Tuning a helical minibinder against a Geomicrobium DUF3887 protein

A strand phenylalanine stands out in this site, offering the starting binder both a ring to lean on and a backbone to hydrogen bond with. It belongs to the target, a DUF3887 domain-containing protein from an unclassified Geomicrobium.

Target sequence: MKHWVLIGIVTSLLLTGCQEQGSVNLSEAERFIDRMQSGEFKEAAEQISVDLKAHISPELIEDAWVTANERYGNVLQYDYVNTKFEDGFETIYFHGTVTDMQRLVSVSFNEQDDVIGFHFTHEE

Starting binder, 65 residues: DLEGLTEDEVNDLFNEFYYQYMRAFSKFKRQGMSAEEVYKMLGPEFEEIMRILRRLRKEFKRRRQ

Modelled complex:
Amino acid sequence: MKHWVLIGIVTSLLLTGCQEQGSVNLSEAERFIDRMQSGEFKEAAEQISVDLKAHISPELIEDAWVTANERYGNVLQYDYVNTKFEDGFETIYFHGTVTDMQRLVSVSFNEQDDVIGFHFTHEE
Amino acid sequence: DLEGLTEDEVNDLFNEFYYQYMRAFSKFKRQGMSAEEVYKMLGPEFEEIMRILRRLRKEFKRRRQ
């Protein structure tokens, strides 16, 4: 049952289109990552949209960052890769470098230029 | 059944599920739902799943000590 809920949530997300443009929020994404790397989770959470902040705790963002670092090791360096616009969201991608491994790390923004999340994925 | 997952798989699911929840929340909000309506729709299931994943992560850490 619970696996079907996870699968259902993932499969219900629809992609309507993707267009490449210059980055609007690159500096804000770098600032968000810097705050997360410095352990300034309350400050980073202030960049998150007001609507999400009303319904998530600052601890969720910290837990997600800690979980990612436990999985991949501490990321030492982030280098900008590209920016994609999808469903009205701007997603800015970085290579996150750990000792002998690289991952894509992204920060996404809504149309109000507030953070709506970050994500570690396999590099493509 | 989440009991068969490795620690790495649990951490990957945590990362993926947290992200998909926040994107879905923002997508429904942009489509015209109020934040409260979106939370009532998605929040309870999200919290249950996160509780399970946190429990599993705690269990893996306890077994390592």

That phenylalanine is the target's F118. The binder's helix 1 runs past it and makes most of the contacts, while helix 2 adds salt bridges to the target's D63 and E70. All structures and outcomes here are computed predictions, so real binding may differ. Every swap is in the binder, and each mutant is built from and compared with the template, meaning the best design so far.

1. The first mutant combines F14→Y, R23→K and A24→P in helix 1 with I52→T in helix 2. F14 rests on the target's L60, D63, A64 and T67, R23 hydrogen bonds to its S108, and the other two have no stable contact. The set is computed to be strongly unfavorable, and no reliable complex emerges. Proline probably disrupts the main binding helix, though its effect is not isolated.

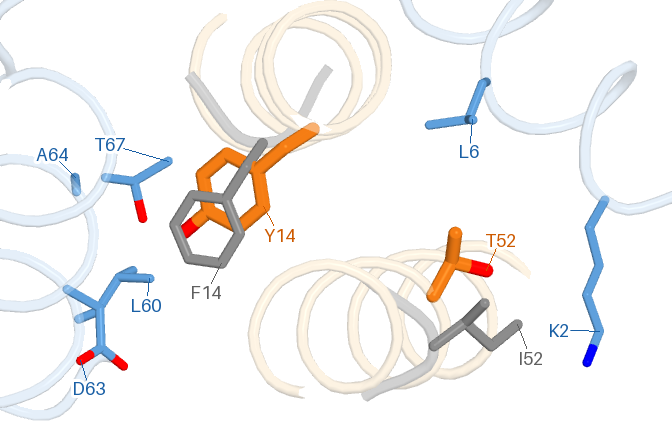
F14→Y and I52→T with target residues including L60, D63, A64 and T67, showing old side chains in gray, new ones in orange and the target's in blue. The close-ups each come from a single predicted structure, whose polar contacts are dashed; the text follows the consensus of the predictions, so the two can differ.

2. L2→F in the N-terminal loop comes with Y19→F and M22→R in helix 1 and E45→F in helix 2. Y19 contacts the target's S108, F118 and H119, and M22 nestles among its L52, I61, I116 and G117; L2 and E45 make little or no contact. This mutant badly underperforms in silico. Its placement is uncertain, plausibly because arginine brings a charge into a greasy pocket.

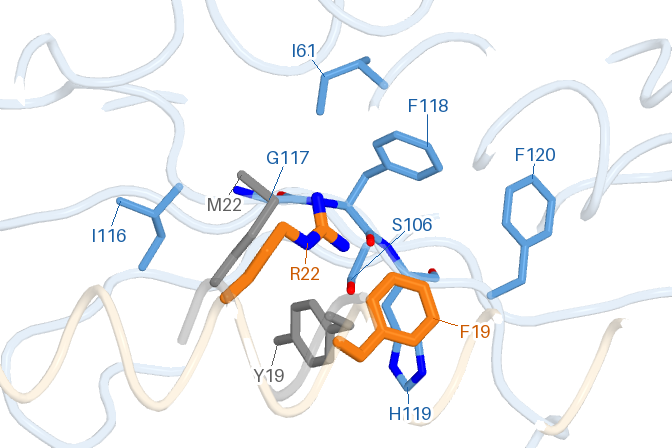
M22→R and Y19→F with target residues including I61, I116, F118 and H119.

3. E16→D shortens a helix 1 acid that hydrogen bonds to the target's H119. Predicted binding is essentially unchanged. Aspartate keeps the bond, so either length apparently reaches.

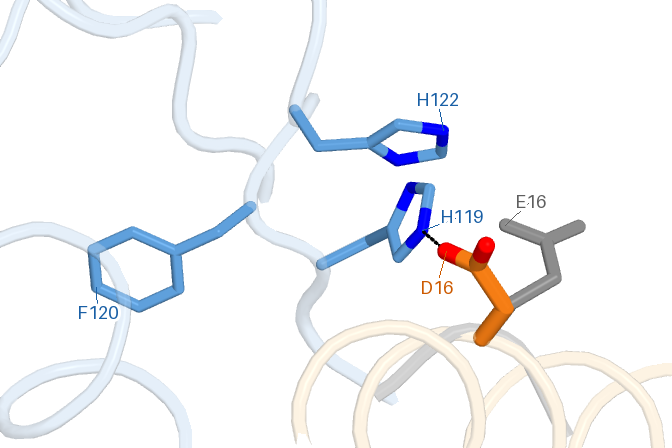
E16→D with the target's H119, F120 and H122.

4. K27→V replaces a helix 1 lysine lying against the target's F89. The swap is computed to be neutral. Valine loses that contact, and a few others to the target's F118 and D51 lapse, suggesting the interface has some slack.

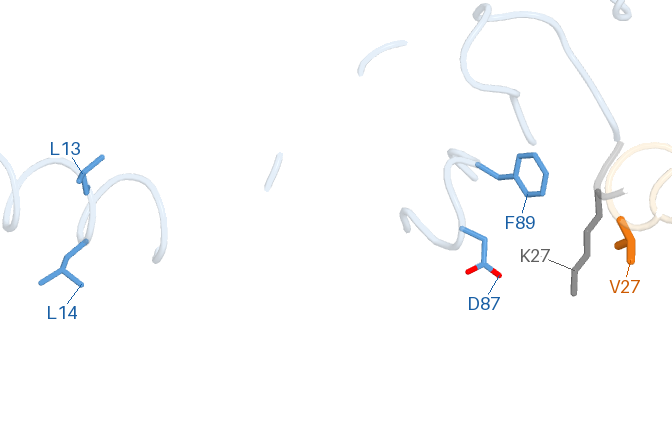
K27→V with the target's L13, L14, D87 and F89.

5. L13→A trims a helix 1 leucine with no lasting target contact. The mutant ties with the template in silico. Alanine finds no partner either, which likely explains the tie.

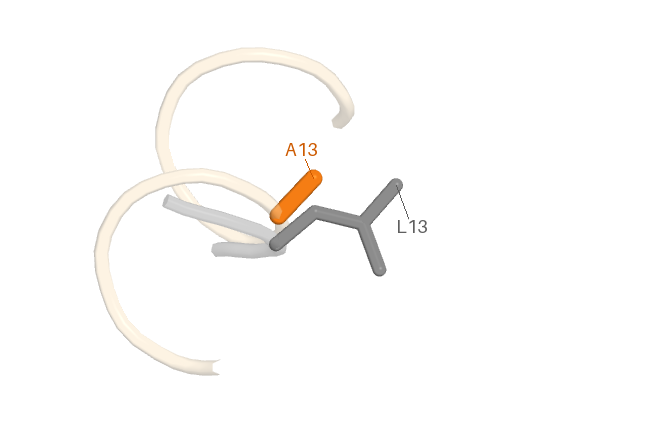
L13→A, with no target residue near enough to draw.

6. Next come D1→T, N15→H, Y21→V and I49→L. D1 is free, helix 1's N15 hydrogen bonds to the target's F120 backbone, and Y21 and I49 touch the target's I56 and V5, respectively. Together the swaps are predicted to diminish binding sharply. With no dependable pose, contacts cannot identify the cause.

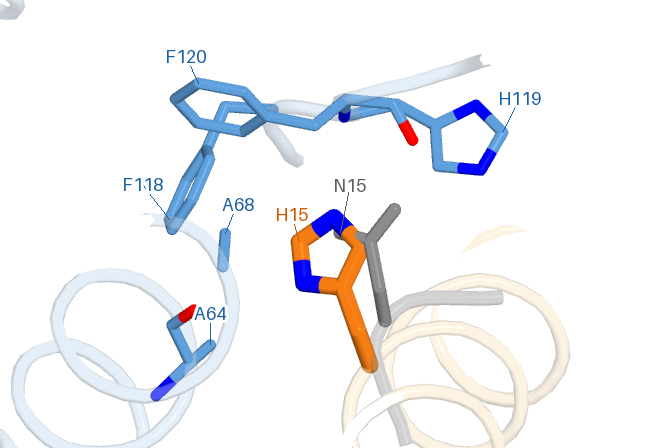
N15→H with the target's A64, A68, F118, H119 and F120.

7. D8→T, F17→L, K27→R and R30→K all lie in helix 1. D8 meets the target's R71 and F17 grazes its L6; K27 and R30 lean on its F89, with R30 also bonding to its D87 backbone. The combination is computed to be very unfavorable. Yet R27 gains salt bridges to the target's E86 and D87, and K30 to its E111. Losses elsewhere, including the bond from binder D12 to target Y72, may outweigh them.

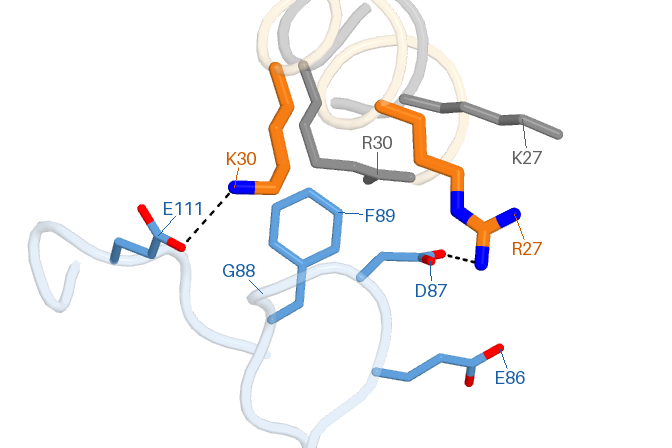
R30→K and K27→R with the target's E86, D87, G88, F89 and E111.

8. Q20→N shortens a helix 1 amide that has no regular target partner. Predicted binding holds level. Asparagine also stays unengaged, so length probably matters little here.

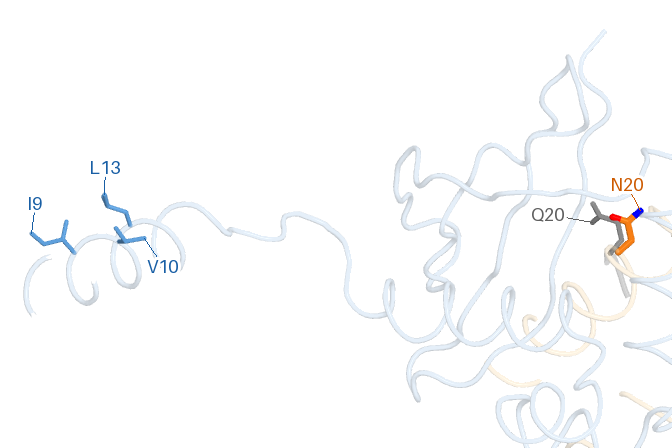
Q20→N with the target's I9, V10 and L13.

9. K61→L replaces a helix 2 lysine that pairs with the target's E70. The mutant underperforms in silico. Leucine only brushes E70, and the lost salt bridge is the likely cost.

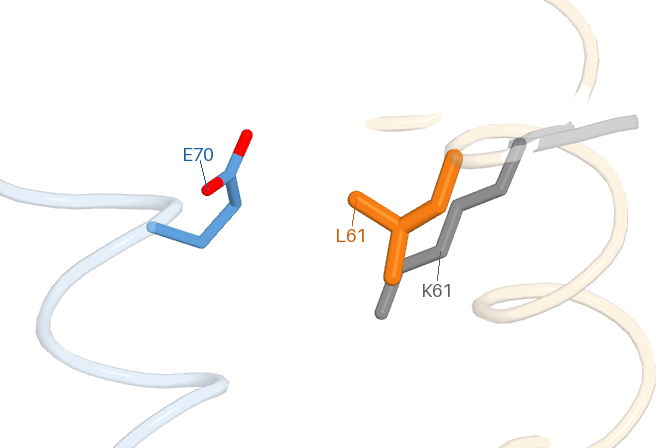
K61→L with the target's E70.

10. K61→R offers the target's E70 a different cation in place of that same lysine. This swap is predicted to diminish binding too. The salt bridge survives, but binder R57 switches its own from target E70 to D63, and binder Y19 and M22 lose some packing. Charge alone seems insufficient; lysine may fit the surrounding network better.

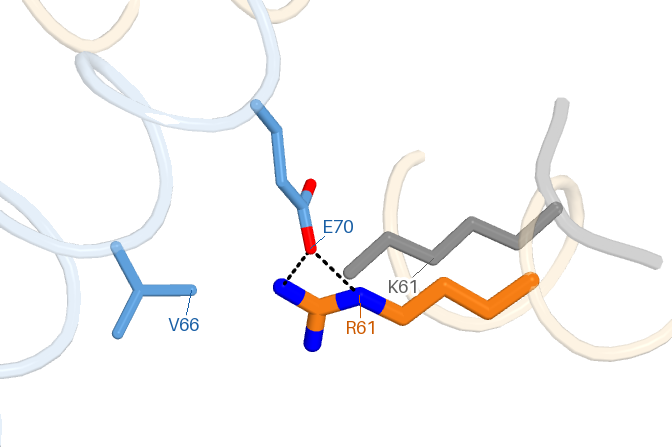
K61→R with the target's V66 and E70.

11. E16→Q and K29→H in helix 1 join E36→I and E45→Q in helix 2. E16 bonds to the target's H119 and K29 pairs with its D51, while E36 and E45 skim its H55 and V5. The result is computed to be highly unfavorable, with no settled binding mode. Losing the K29 salt bridge could contribute, but several charges change at once.

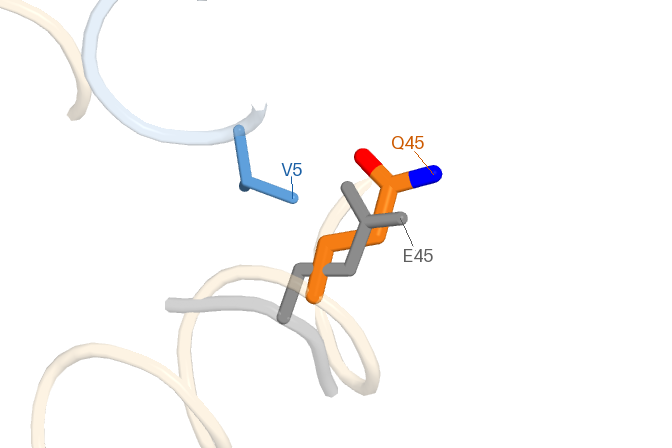
E45→Q with the target's V5.

12. This mutant carries L2→Y, F14→Q, N15→V and Y19→L. L2 is unengaged, F14 covers the target helix around A64, and N15 and Y19 hold the target strand around H119. It underperforms in silico by a wide margin and cannot be placed reliably. Removing two interface rings together probably sacrifices too much packing.

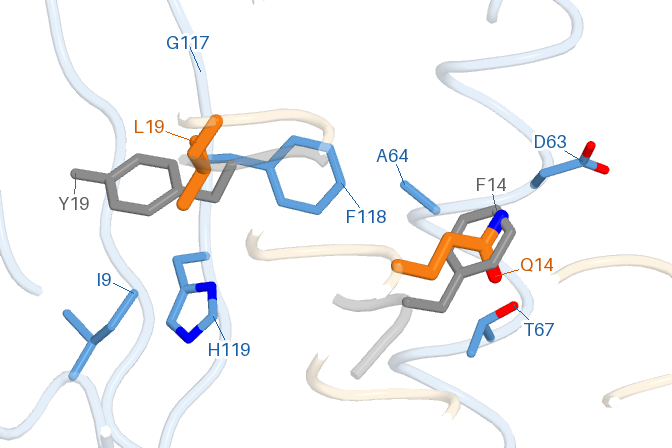
Y19→L and F14→Q with target residues including D63, T67, F118 and H119.

13. D1→F and L2→A alter the free N-terminus, while E16→D and Y19→E alter two partners of the target's H119. The swaps are predicted to diminish binding severely, leaving no trustworthy pose. Since E16→D is neutral alone, suspicion falls on Y19→E, which puts a charge where a ring covered the target's F118.

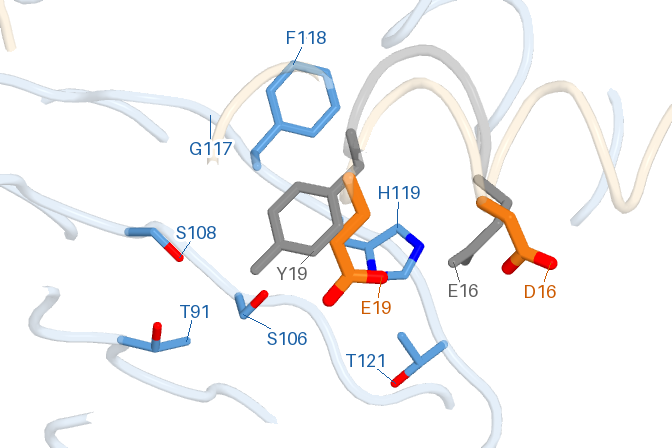
Y19→E and E16→D with target residues including S108, F118 and H119.

14. L2→Y alone adds a ring at a loop position outside the interface. It is computed to make no appreciable difference. The tyrosine finds no target partner, which suggests the other swaps drive the outcome of mutant 12.

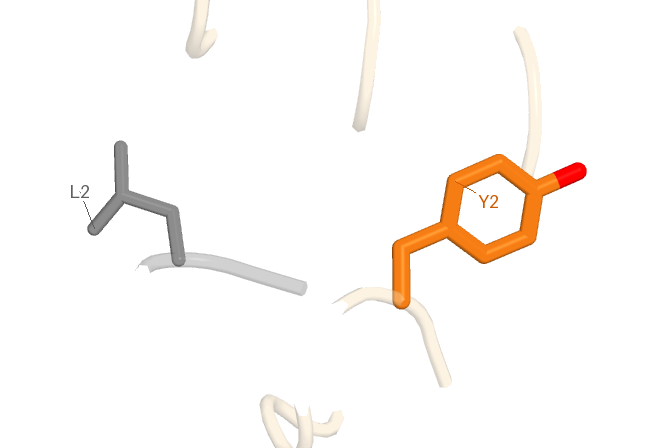
L2→Y, with no target residue within drawing range.

15. N15→L exchanges the helix 1 amide that bonds to the target's F120 backbone for a similarly sized hydrocarbon. The swap is predicted to boost binding greatly, and this mutant replaces the starting design as the template. Leucine settles among the target's A64, T67, A68, Y72 and F120. Filling this largely nonpolar pocket between helix and strand appears to be worth more than the hydrogen bond. Histidine and valine came with other swaps, so neither had a clean test here.

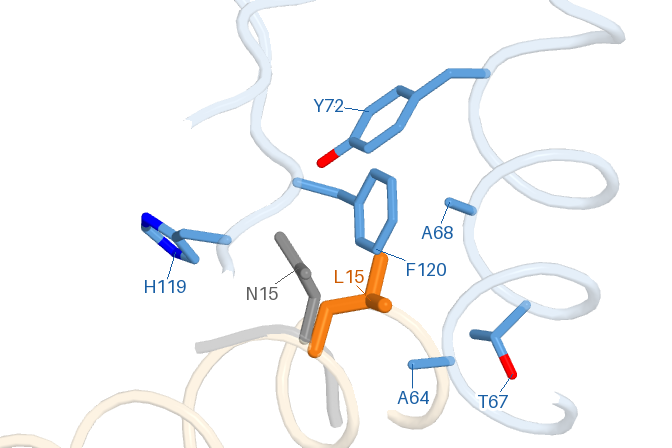
N15→L with target residues including A64, T67, A68, Y72 and F120.

16. F14→M and R30→F in helix 1 accompany A35→S and G43→S in helix 2. F14 now touches the target's D63 and T67, R30 its D87, G88, F89 and E111, and A35 its D51; G43 has no partner. The mutant underperforms in silico. S35 gains a hydrogen bond to target D51, but M14 hardly reaches the target and F30 cannot keep the salt bridge to its E111. Binder Y18 and Y19 also let go of target F118, and any of these losses could matter.

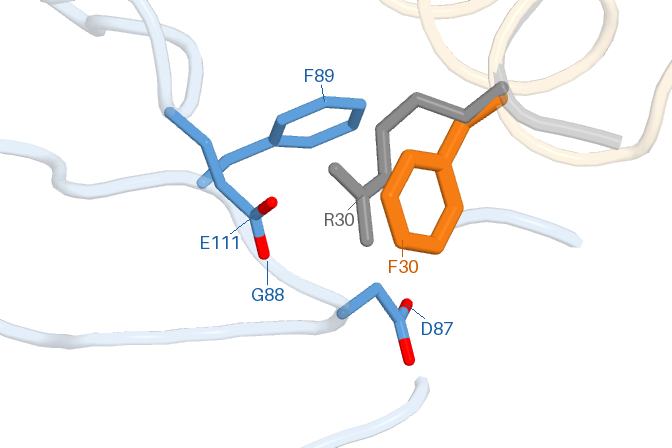
R30→F with the target's D87, G88, F89 and E111.

17. N11→M, Y18→I, R23→M and R30→K run along helix 1. N11 touches the target's T67 and R71, and Y18 its L60, A64 and F118, including the F118 backbone. R23 has no stable partner in this template, and R30 spans the target's D87 loop and E111. The set is computed to be favorable and becomes the template. On the target, M11 additionally reaches E70, M23 covers S108 and I116, I18 keeps L60 and F118 without the backbone bond, and K30 keeps F89 and E111. Broader nonpolar packing may explain the gain, though no single swap can be credited.

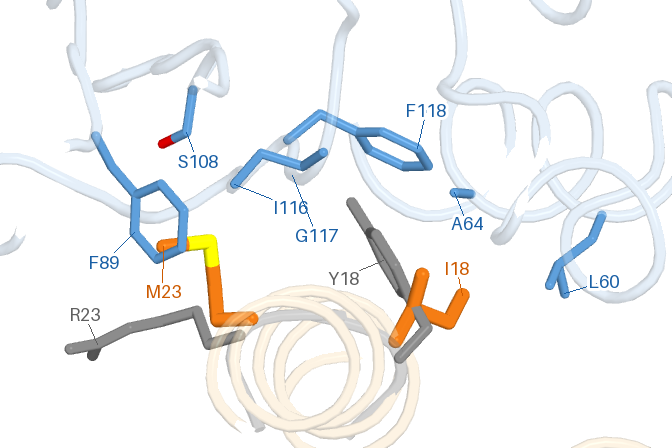
Y18→I and R23→M with target residues including L60, S108, I116 and F118.

18. Y21→F removes the hydroxyl from a helix 1 ring resting on the target's I56. In silico it is a draw, and the template stays. Phenylalanine touches the target's H55 and I56, so the hydroxyl looks dispensable.

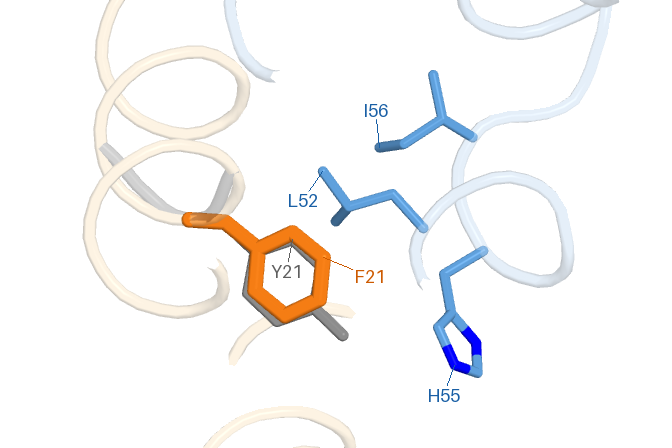
Y21→F with the target's L52, H55 and I56.

19. L15→Y, E16→W and F25→V in helix 1 come with R57→N in helix 2. L15 fills the pocket by the target's F120, E16 bonds to its H119, F25 covers its D51, L52 and H55, and R57 holds its T67 and E70. These swaps are predicted to diminish binding drastically, and no clear pose remains. Tyrosine may overfill the pocket, although the other three swaps also remove established partners.

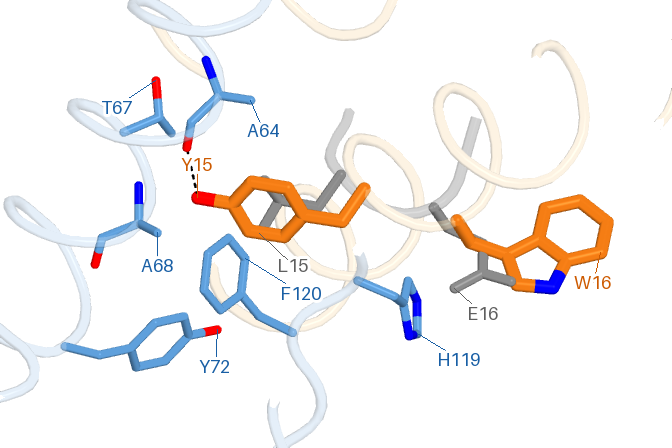
L15→Y and E16→W with target residues including A68, Y72, H119 and F120.

The best design overall is mutant 17, which carries N15→L plus N11→M, Y18→I, R23→M and R30→K. It far outperforms the starting design in silico, and its interface is predicted with confidence.

Final sequence: DLEGLTEDEVMDLFLEFIYQYMMAFSKFKKQGMSAEEVYKMLGPEFEEIMRILRRLRKEFKRRRQ

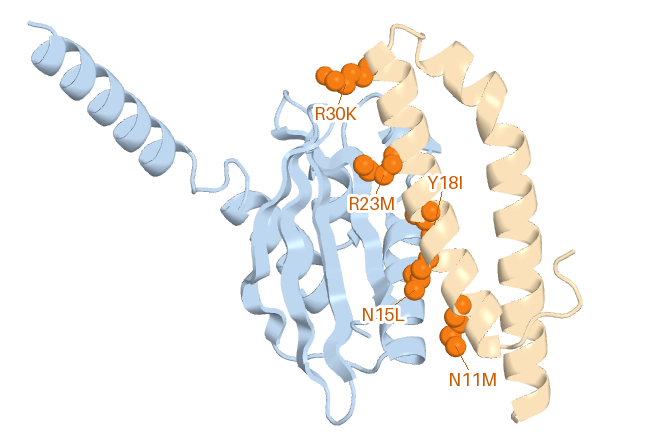
The whole final complex, with the target in pale blue, the binder in pale orange and side chains that differ from the start as orange spheres.

For this target, the predictions favor a long nonpolar face on helix 1. The clearest preference is leucine at binder position 15, against the target's A64, T67, A68 and F120. The best design also keeps M22 in the pocket by the target's L52 and I116, along with rings at 14, 19, 21 and 25, though only 21 among these is probed alone. Methionines at 11 and 23, isoleucine at 18 and lysine at 30 are supported as a group.

Around that face, the predictions favor complementary charges: binder D8 and D12 for target R71, K29 for target D51, K30 for target E111, R54 for target D63, and R57 and K61 for target E70. Position 61 prefers lysine to leucine or arginine, while 16 accepts either acid. The outcomes argue, mostly from combined swaps, against proline within helix 1, charges at 19 or 22, bulky rings at 15, and replacing several anchoring side chains with ones of unlike chemistry.